# Tuning a minibinder against bacterial TsaE

The target was TsaE, a bacterial protein involved in making the threonylcarbamoyladenosine modification of tRNA.

Target sequence: MKTYKNICHNLEDTKKLAQRFAKLVTNGCFINLYGEIGAGKTAFVKLVAEALDVKEKVTSPSFVILNEYHTGSIPIYHFDLYRLENEGIKTIYDELREYSEGKQVTFVEWAEFNQNEAPFNHIEINVTYNDDDSRTYEFKSVGEDEIIEGLQK

Starting binder, 94 residues: NNGGGTPEERERELQAFFRTAFLQIVGQILALQKNDPDFTLSPESQRAFAATVGNFAENYERMSAIEILKAFLRLARIKKRGHERARAARAARQ

In silico complex, binder last:
């Protein structure tokens, strides 16, 4: 199980990280994205989507559950499931598994780190807002070690 | 409960939120079928769409928040498949 940690001090640092990650997920990936509200989760998704040539405006799915982006090089699906934090991902496990069939990038935002599993290989990203206004992006692989290896190079 | 509402209040809020999301995605699928010539539903997806919408129309007052969310996700999958077919159709024309 491989991990990668990057401390981003500004938007340009975050953009470069997102561009590197985007190149590693061109064949699809499921990402659980954790962090407090305002830590930078949706901003990271926006930067990855832009690196994958999405032309639609990327917005938070907090009020619609799911946003879809179809104009880029690979389809991107962006869930906000914080309303399920008490019930967890298992309550929709079959539906999410069926939804995730195919070549796509799927982000799921969660309010807190609770080690929710996915029914398949995935990446976990924990976003922490630091006291010096930097943001720490911590990547953890569950069966996607090659993606982490790519970030380490 | 004063701080976060009772479980019953939370359930009602989730039901209302997910009902709105469900109706919005129904409208999105209908608009795509009407306005995007490349967006099509397979016969299987059309049957699933009709069944899911029909069940919601009959039962939405009795459906739990989780049941509504699952119905939403079934429509989201149908929409996703329609977009996959559209992407393939556009690629085939090159």
């Amino acid at each position: 199980m491989k991990t990668y940690k990057n401390i981003c001090h500004n938007l340009e640092d975050t953009k470069k990280l997102a561009q590197r990650f985007a190149k590693l997920v061109t064949n699809g990936c499921f990402i659980n994205l954790y962090g407090e509200i305002g830590a930078g989760k949706t901003a990271f998704v926006k930067l990855v989507a832009e690196a994958l040539d999405v032309k639609e405006k990327v917005t938070s799915p907090s009020f619609v559950i799911l946003n879809e982006y179809h104009t880029g090089s690979i389809p991107i699906y962006h869930f906000d499931l914080y309303r399920l934090e008490n019930e967890g991902i298992k309550t929709i496990y079959d539906e999410l598994r069926e939804y995730s069939e195919g070549k796509q990038v799927t982000f799921v935002e969660w309010a807190e780190f609770n080690q929710n599993e996915a029914p398949f290989n995935h990446i976990e990203i924990n976003v922490t807002y630091n006291d010096d206004d930097s943001r720490t992006y911590e990547f953890k692989s569950v069966g996607e070690d090659e993606i982490i290896e790519g970030l380490q190079k | 409960n004063n701080g976060g509402g009772t479980p019953e209040e939370r359930e009602r809020e989730l039901q209302a939120f997910f009902r709105t999301a469900f109706l919005q995605i129904v409208g999105q699928i209908l608009a795509l079928q009407k306005n995007d010539p490349d967006f099509t539903l397979s016969p299987e997806s059309q049957r699933a769409f009709a069944a899911t919408v029909g069940n919601f129309a009959e039962n939405y007052e009795r459906m739990s928040a989780i049941e509504i969310l699952k119905a939403f996700l079934r429509l989201a999958r149908i929409k996703k498949r329609g977009h996959e077919r559209a992407r393939a159709a556009r690629a085939a024309r090159q």

The site on TsaE combined hydrophobic residues (F63, I65, L66, F79, L84, I92), tyrosines (Y77, Y99) and glutamates (E68, E95, E98). The binder met it with helices 1 and 3. All structures and binding outcomes here were computed, and none was checked experimentally. Each trial was compared with the baseline, meaning the best design up to that point.

## Trial 1: A76F and E84L

The A76F/E84L variant was predicted to bind less tightly than the baseline. Binder A76, in helix 3, had rested against target Y99, and phenylalanine also reached target L66, E68 and Y77. However, binder F72 lost target L66, so the larger ring may have crowded its neighbor. E84L removed only a glancing contact with target E101. Both mutations were dropped.

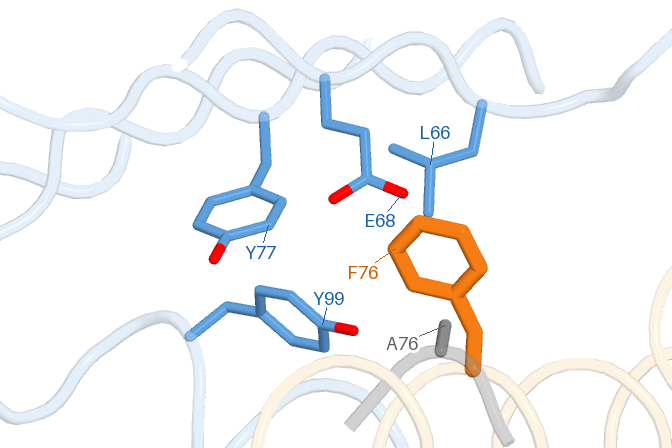
A76F beside target L66, E68, Y77 and Y99, with the old side chain gray, the new one orange and target residues blue. In every panel, a dashed line is a polar contact in that particular model; the description keeps to bonds found in a majority of the models.

## Trial 2: L69M and F72V

With L69M and F72V in helix 3, predicted binding weakened. Methionine kept the leucine's contacts with target L84 and I92 and added I65. Binder F72 had covered target I65 and L66, whereas the shorter valine made no lasting contact. Uncovering that hydrophobic patch seemed the likelier cost, and neither mutation was kept.

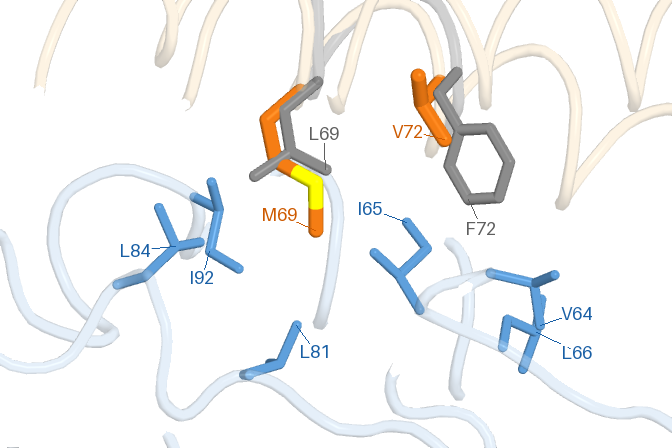
L69M and F72V near target I65, L66, L84 and I92.

## Trial 3: R10H and F18I

The R10H and F18I changes in helix 1 seemed to do nothing to predicted binding. Histidine gave up the arginine's salt bridge to target E87 and its hydrogen bond to the backbone of target R83. Isoleucine held on to target I65 and added L84. Either the effects offset each other or neither mattered much, so the baseline stayed.

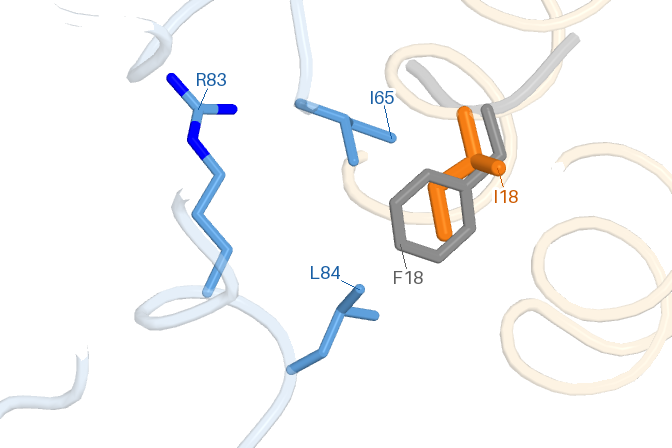
F18I alongside target I65, R83 and L84.

## Trial 4: G3D and A31S

The G3D/A31S variant was predicted to bind about as tightly as the baseline. Binder position 3 lay in a loop and position 31 in helix 1, and neither engaged the target before or after. The mutations were not retained.

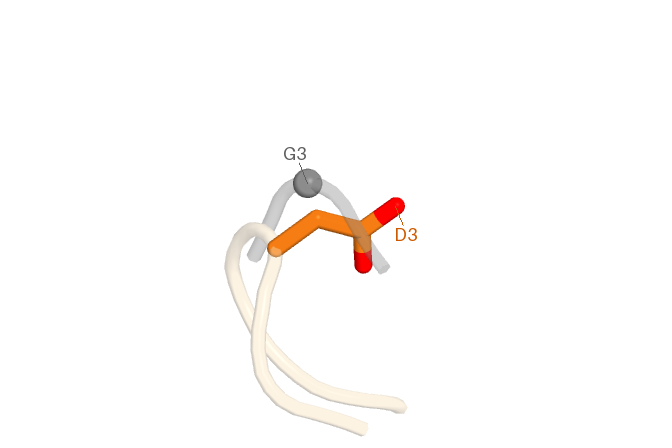
G3D, with no target residue near enough to show.

## Trial 5: F72L and R87I

Introducing F72L and R87I reduced predicted binding. Leucine only grazed target I65 and no longer covered L66. Binder R87, further along helix 3, had touched target P75 and hydrogen-bonded to the backbone of target H70, G72 and S73. Isoleucine has no side-chain donor and lost all of this. Either loss could have been responsible, and the pair was discarded.

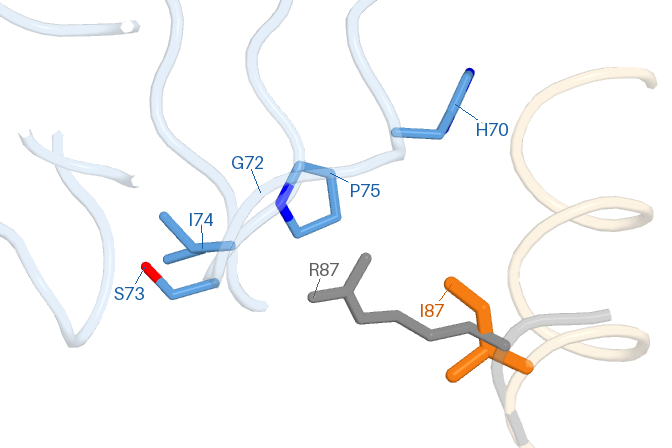
R87I near target H70, G72, S73 and P75.

## Trial 6: L69M and K79D

L69M with K79D appeared to make little difference to predicted binding. Methionine again added target I65. In helix 3, K79D replaced a salt bridge to target E68 with two neighboring negative charges, which looked unfavorable, though gains elsewhere may have compensated. Methionine's apparent tolerance here pointed further toward F72V as the problem in trial 2. The baseline was unchanged.

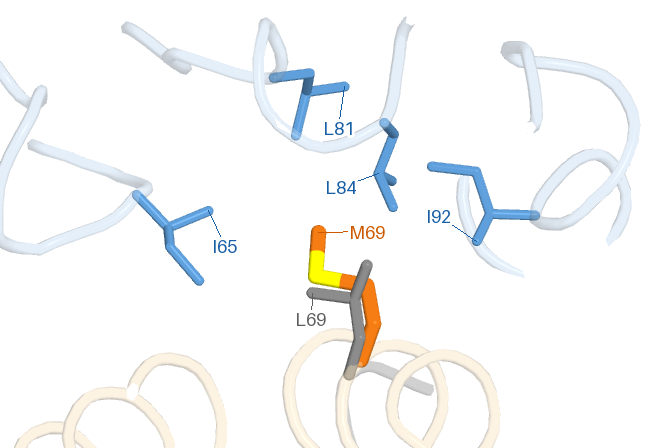
L69M among target I65, L81, L84 and I92.

## Trial 7: L69Y and A76M

The complex with the L69Y/A76M variant was predicted to be weaker than the baseline. Tyrosine extended the leucine's reach to target I65 and L81, while methionine reached target L66 and E68. Meanwhile, binder F72 lost target L66, just as with A76F, and binder L73 lost target F79. The added bulk may have disturbed existing packing. Neither mutation went forward.

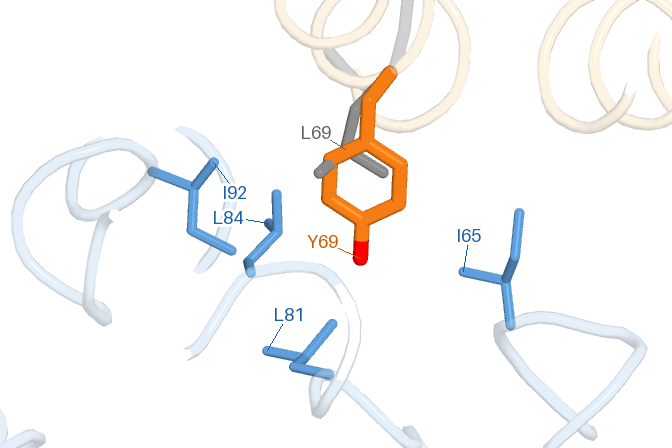
L69Y surrounded by target I65, L81, L84 and I92.

## Trial 8: Q15R and K80H

When Q15R and K80H were introduced, predicted binding improved. Binder position 15, in helix 1, stayed out of contact. In helix 3, histidine preserved the lysine's packing against target Y77, Y99 and Q104 and added E98. It hydrogen-bonded to target Y77, replacing bonds to Q104 and the E101 backbone. Binder R81 also gained a salt bridge to target E98. Neither mutation could be credited alone, but both entered the baseline.

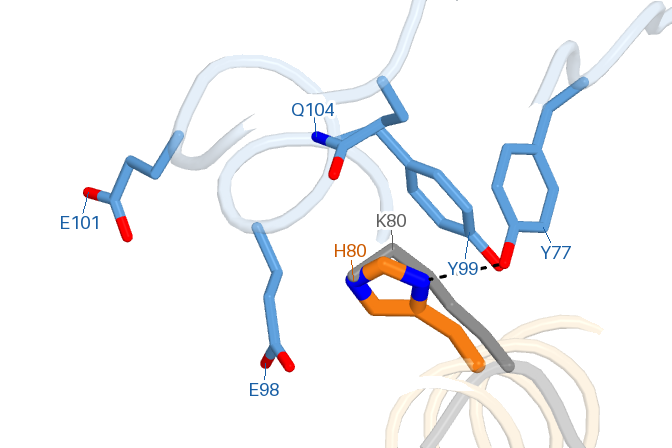
K80H with target Y77, E98, Y99, E101 and Q104.

## Trial 9: A76G and R81H

The A76G and R81H changes in helix 3 seemed to hurt predicted binding. Binder A76 had been making a backbone hydrogen bond to target Y99, but glycine, a poor helix former, only brushed that residue. Histidine, shorter than arginine and mostly neutral, lost the salt bridge to target E98. Both were plausible costs, and the pair was dropped.

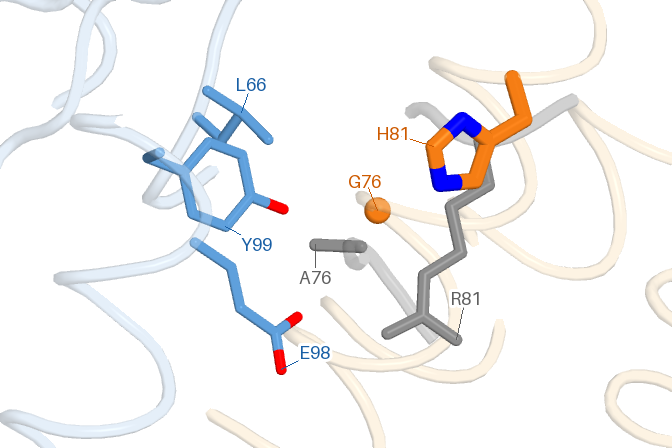
A76G and R81H near target L66, E98 and Y99.

## Trial 10: Y60H and K70R

The Y60H/K70R variant was predicted to bind more tightly than the baseline. Binder position 60, in helix 2, made no steady contact either way. K70, in helix 3, had lain against target T91, I92 and E95 and hydrogen-bonded to the T91 backbone. Arginine kept touching T91 and formed a salt bridge with E95. That pairing may have helped, although an indirect effect of Y60H remained possible. Both were carried forward.

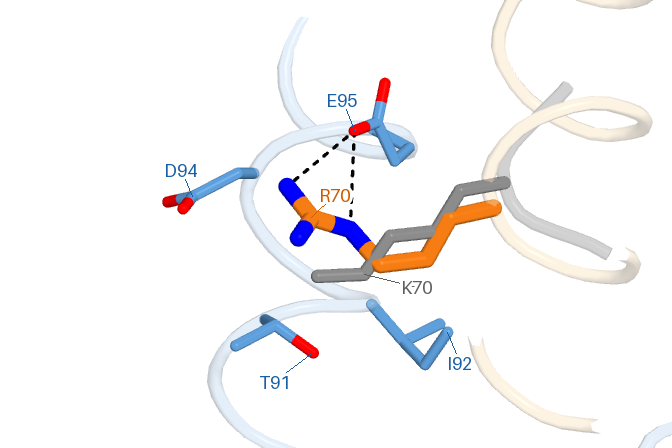
K70R next to target T91, I92, D94 and E95.

## Trial 11: L69W and L73F

Adding L69W and L73F in helix 3 weakened predicted binding. Binder L69 had nestled among target I65, L81, L84 and I92, but tryptophan retained only L84 and picked up E95. Phenylalanine kept target F79 and E95 while trading I92 for L96. The rigid rings probably fitted this hydrophobic center less well than the leucines, which stayed.

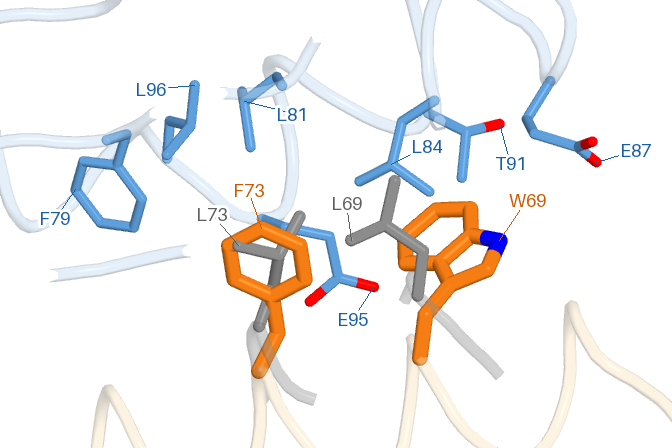
L69W and L73F near target F79, L81, L84, E95 and L96.

## Trial 12: A21F and R74E

A21F with R74E seemed to hurt predicted binding badly. In helix 1, A21 had touched target I65. Phenylalanine added target F63 and V64, but binder F17 lost I65, suggesting crowding. In helix 3, R74E removed a salt bridge to target E95 and put a negative charge near an acidic surface. The blame could not be divided, and both were discarded.

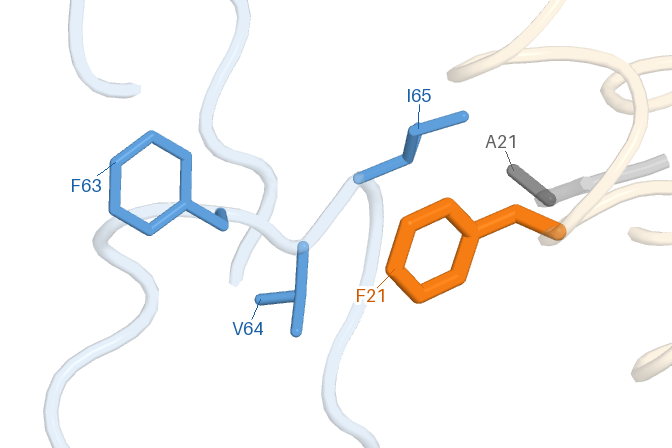
A21F against target F63, V64 and I65.

## Trial 13: I66S and R70I

The I66S/R70I variant was predicted to bind roughly as well as the baseline. In helix 3, serine gave up the isoleucine's packing against target L84 and I92. R70I lost the salt bridge to target E95 but kept T91 and reached I92, perhaps making up some of that packing. The bridge was apparently not essential. The baseline remained.

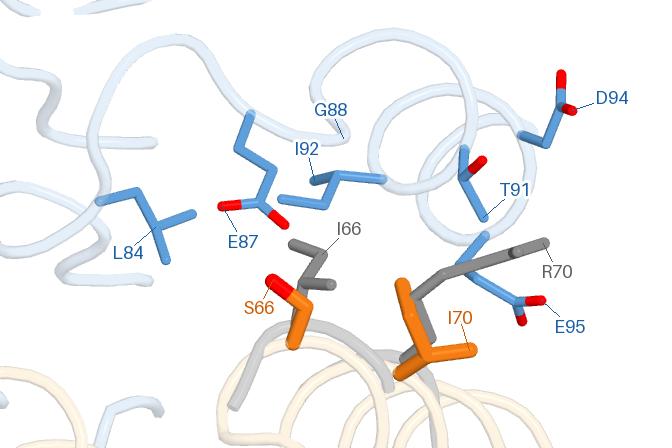
R70I and I66S near target L84, T91, I92 and E95.

## Trial 14: H80K and E84D

With H80K and E84D in helix 3, predicted binding improved. The restored lysine lay against target Y77, Y99 and Q104, without the histidine's hydrogen bond to Y77 or its E98 contact. Binder E84 had sat close to target E98, and the shorter aspartate no longer did, which may have eased repulsion. Since opposite swaps at position 80 had each accompanied a gain, neither residue was shown to be superior. Both mutations were kept.

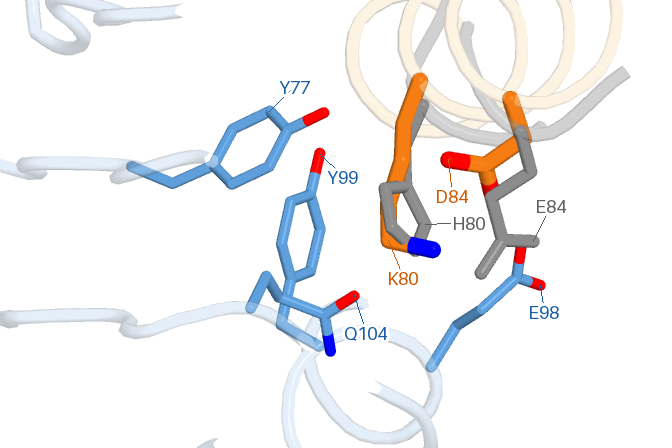
H80K and E84D near target Y77, E98, Y99 and Q104.

## Trial 15: L14A and R81Y

The L14A and R81Y changes appeared to hurt predicted binding. In helix 1, alanine lost the leucine's contact with target R83. Tyrosine still touched target E98 but could not replace the arginine's salt bridge. This echoed trial 9, although neither trial isolated binder position 81. Both mutations were dropped.

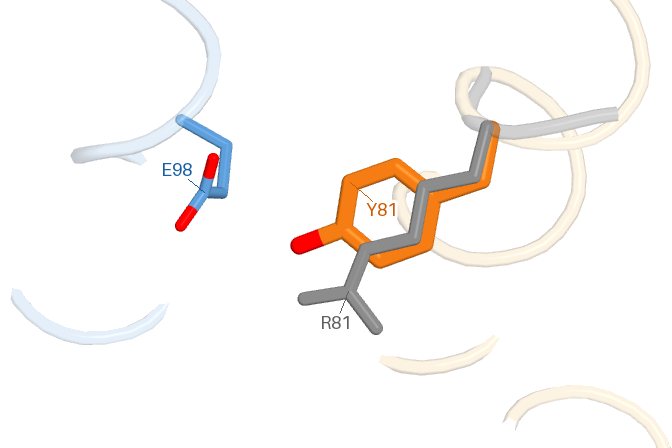
R81Y beside target E98.

## The resulting design

The best design came from trial 14 and carried Q15R, Y60H, K70R and E84D, with position 80 back to lysine. Its interface was modelled confidently, and its predicted binding was far better than the starting binder's.

Final sequence: NNGGGTPEERERELRAFFRTAFLQIVGQILALQKNDPDFTLSPESQRAFAATVGNFAENHERMSAIEILRAFLRLARIKKRGHDRARAARAARQ

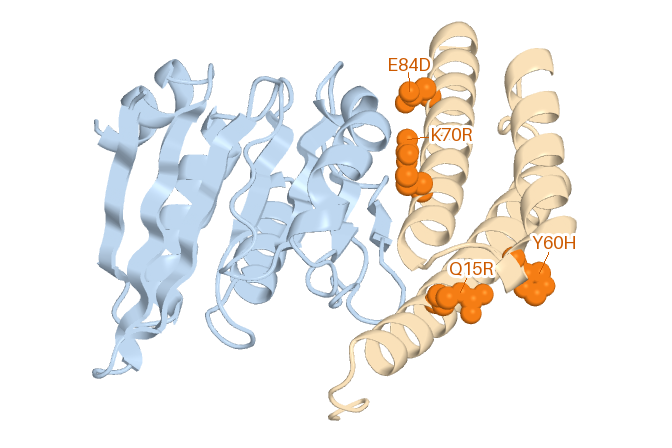
The whole final complex, with the target pale blue, the binder pale orange and side chains that differ from the start as orange spheres.

## What this target wants from a binder

Since mutations came in pairs, these preferences are inferences. The predictions favored a snug hydrophobic center, with binder L69 and L73 over target F79, L84 and I92, and F72 covering target I65 and L66. From helix 1, binder F17, F18 and a small A21 also met target I65, while L14 rested on target R83.

Around that center, the predictions favored positive side chains facing the target's glutamates, particularly binder R74 at E95 and R81 at E98, supported by R70 and R77. Lysine or histidine at binder position 80 suited target Y77 and Y99, and aspartate at 84 avoided close approach to target E98. Binder R10, I66, R70 and K79 could each be replaced, in the pairs tried, with little predicted change.

The changes to avoid, by these predictions, were large aromatics at binder positions 21, 69 and 73, smaller side chains at 72, bulk or glycine in place of A76, and loss of the positive charge at 74 or 81.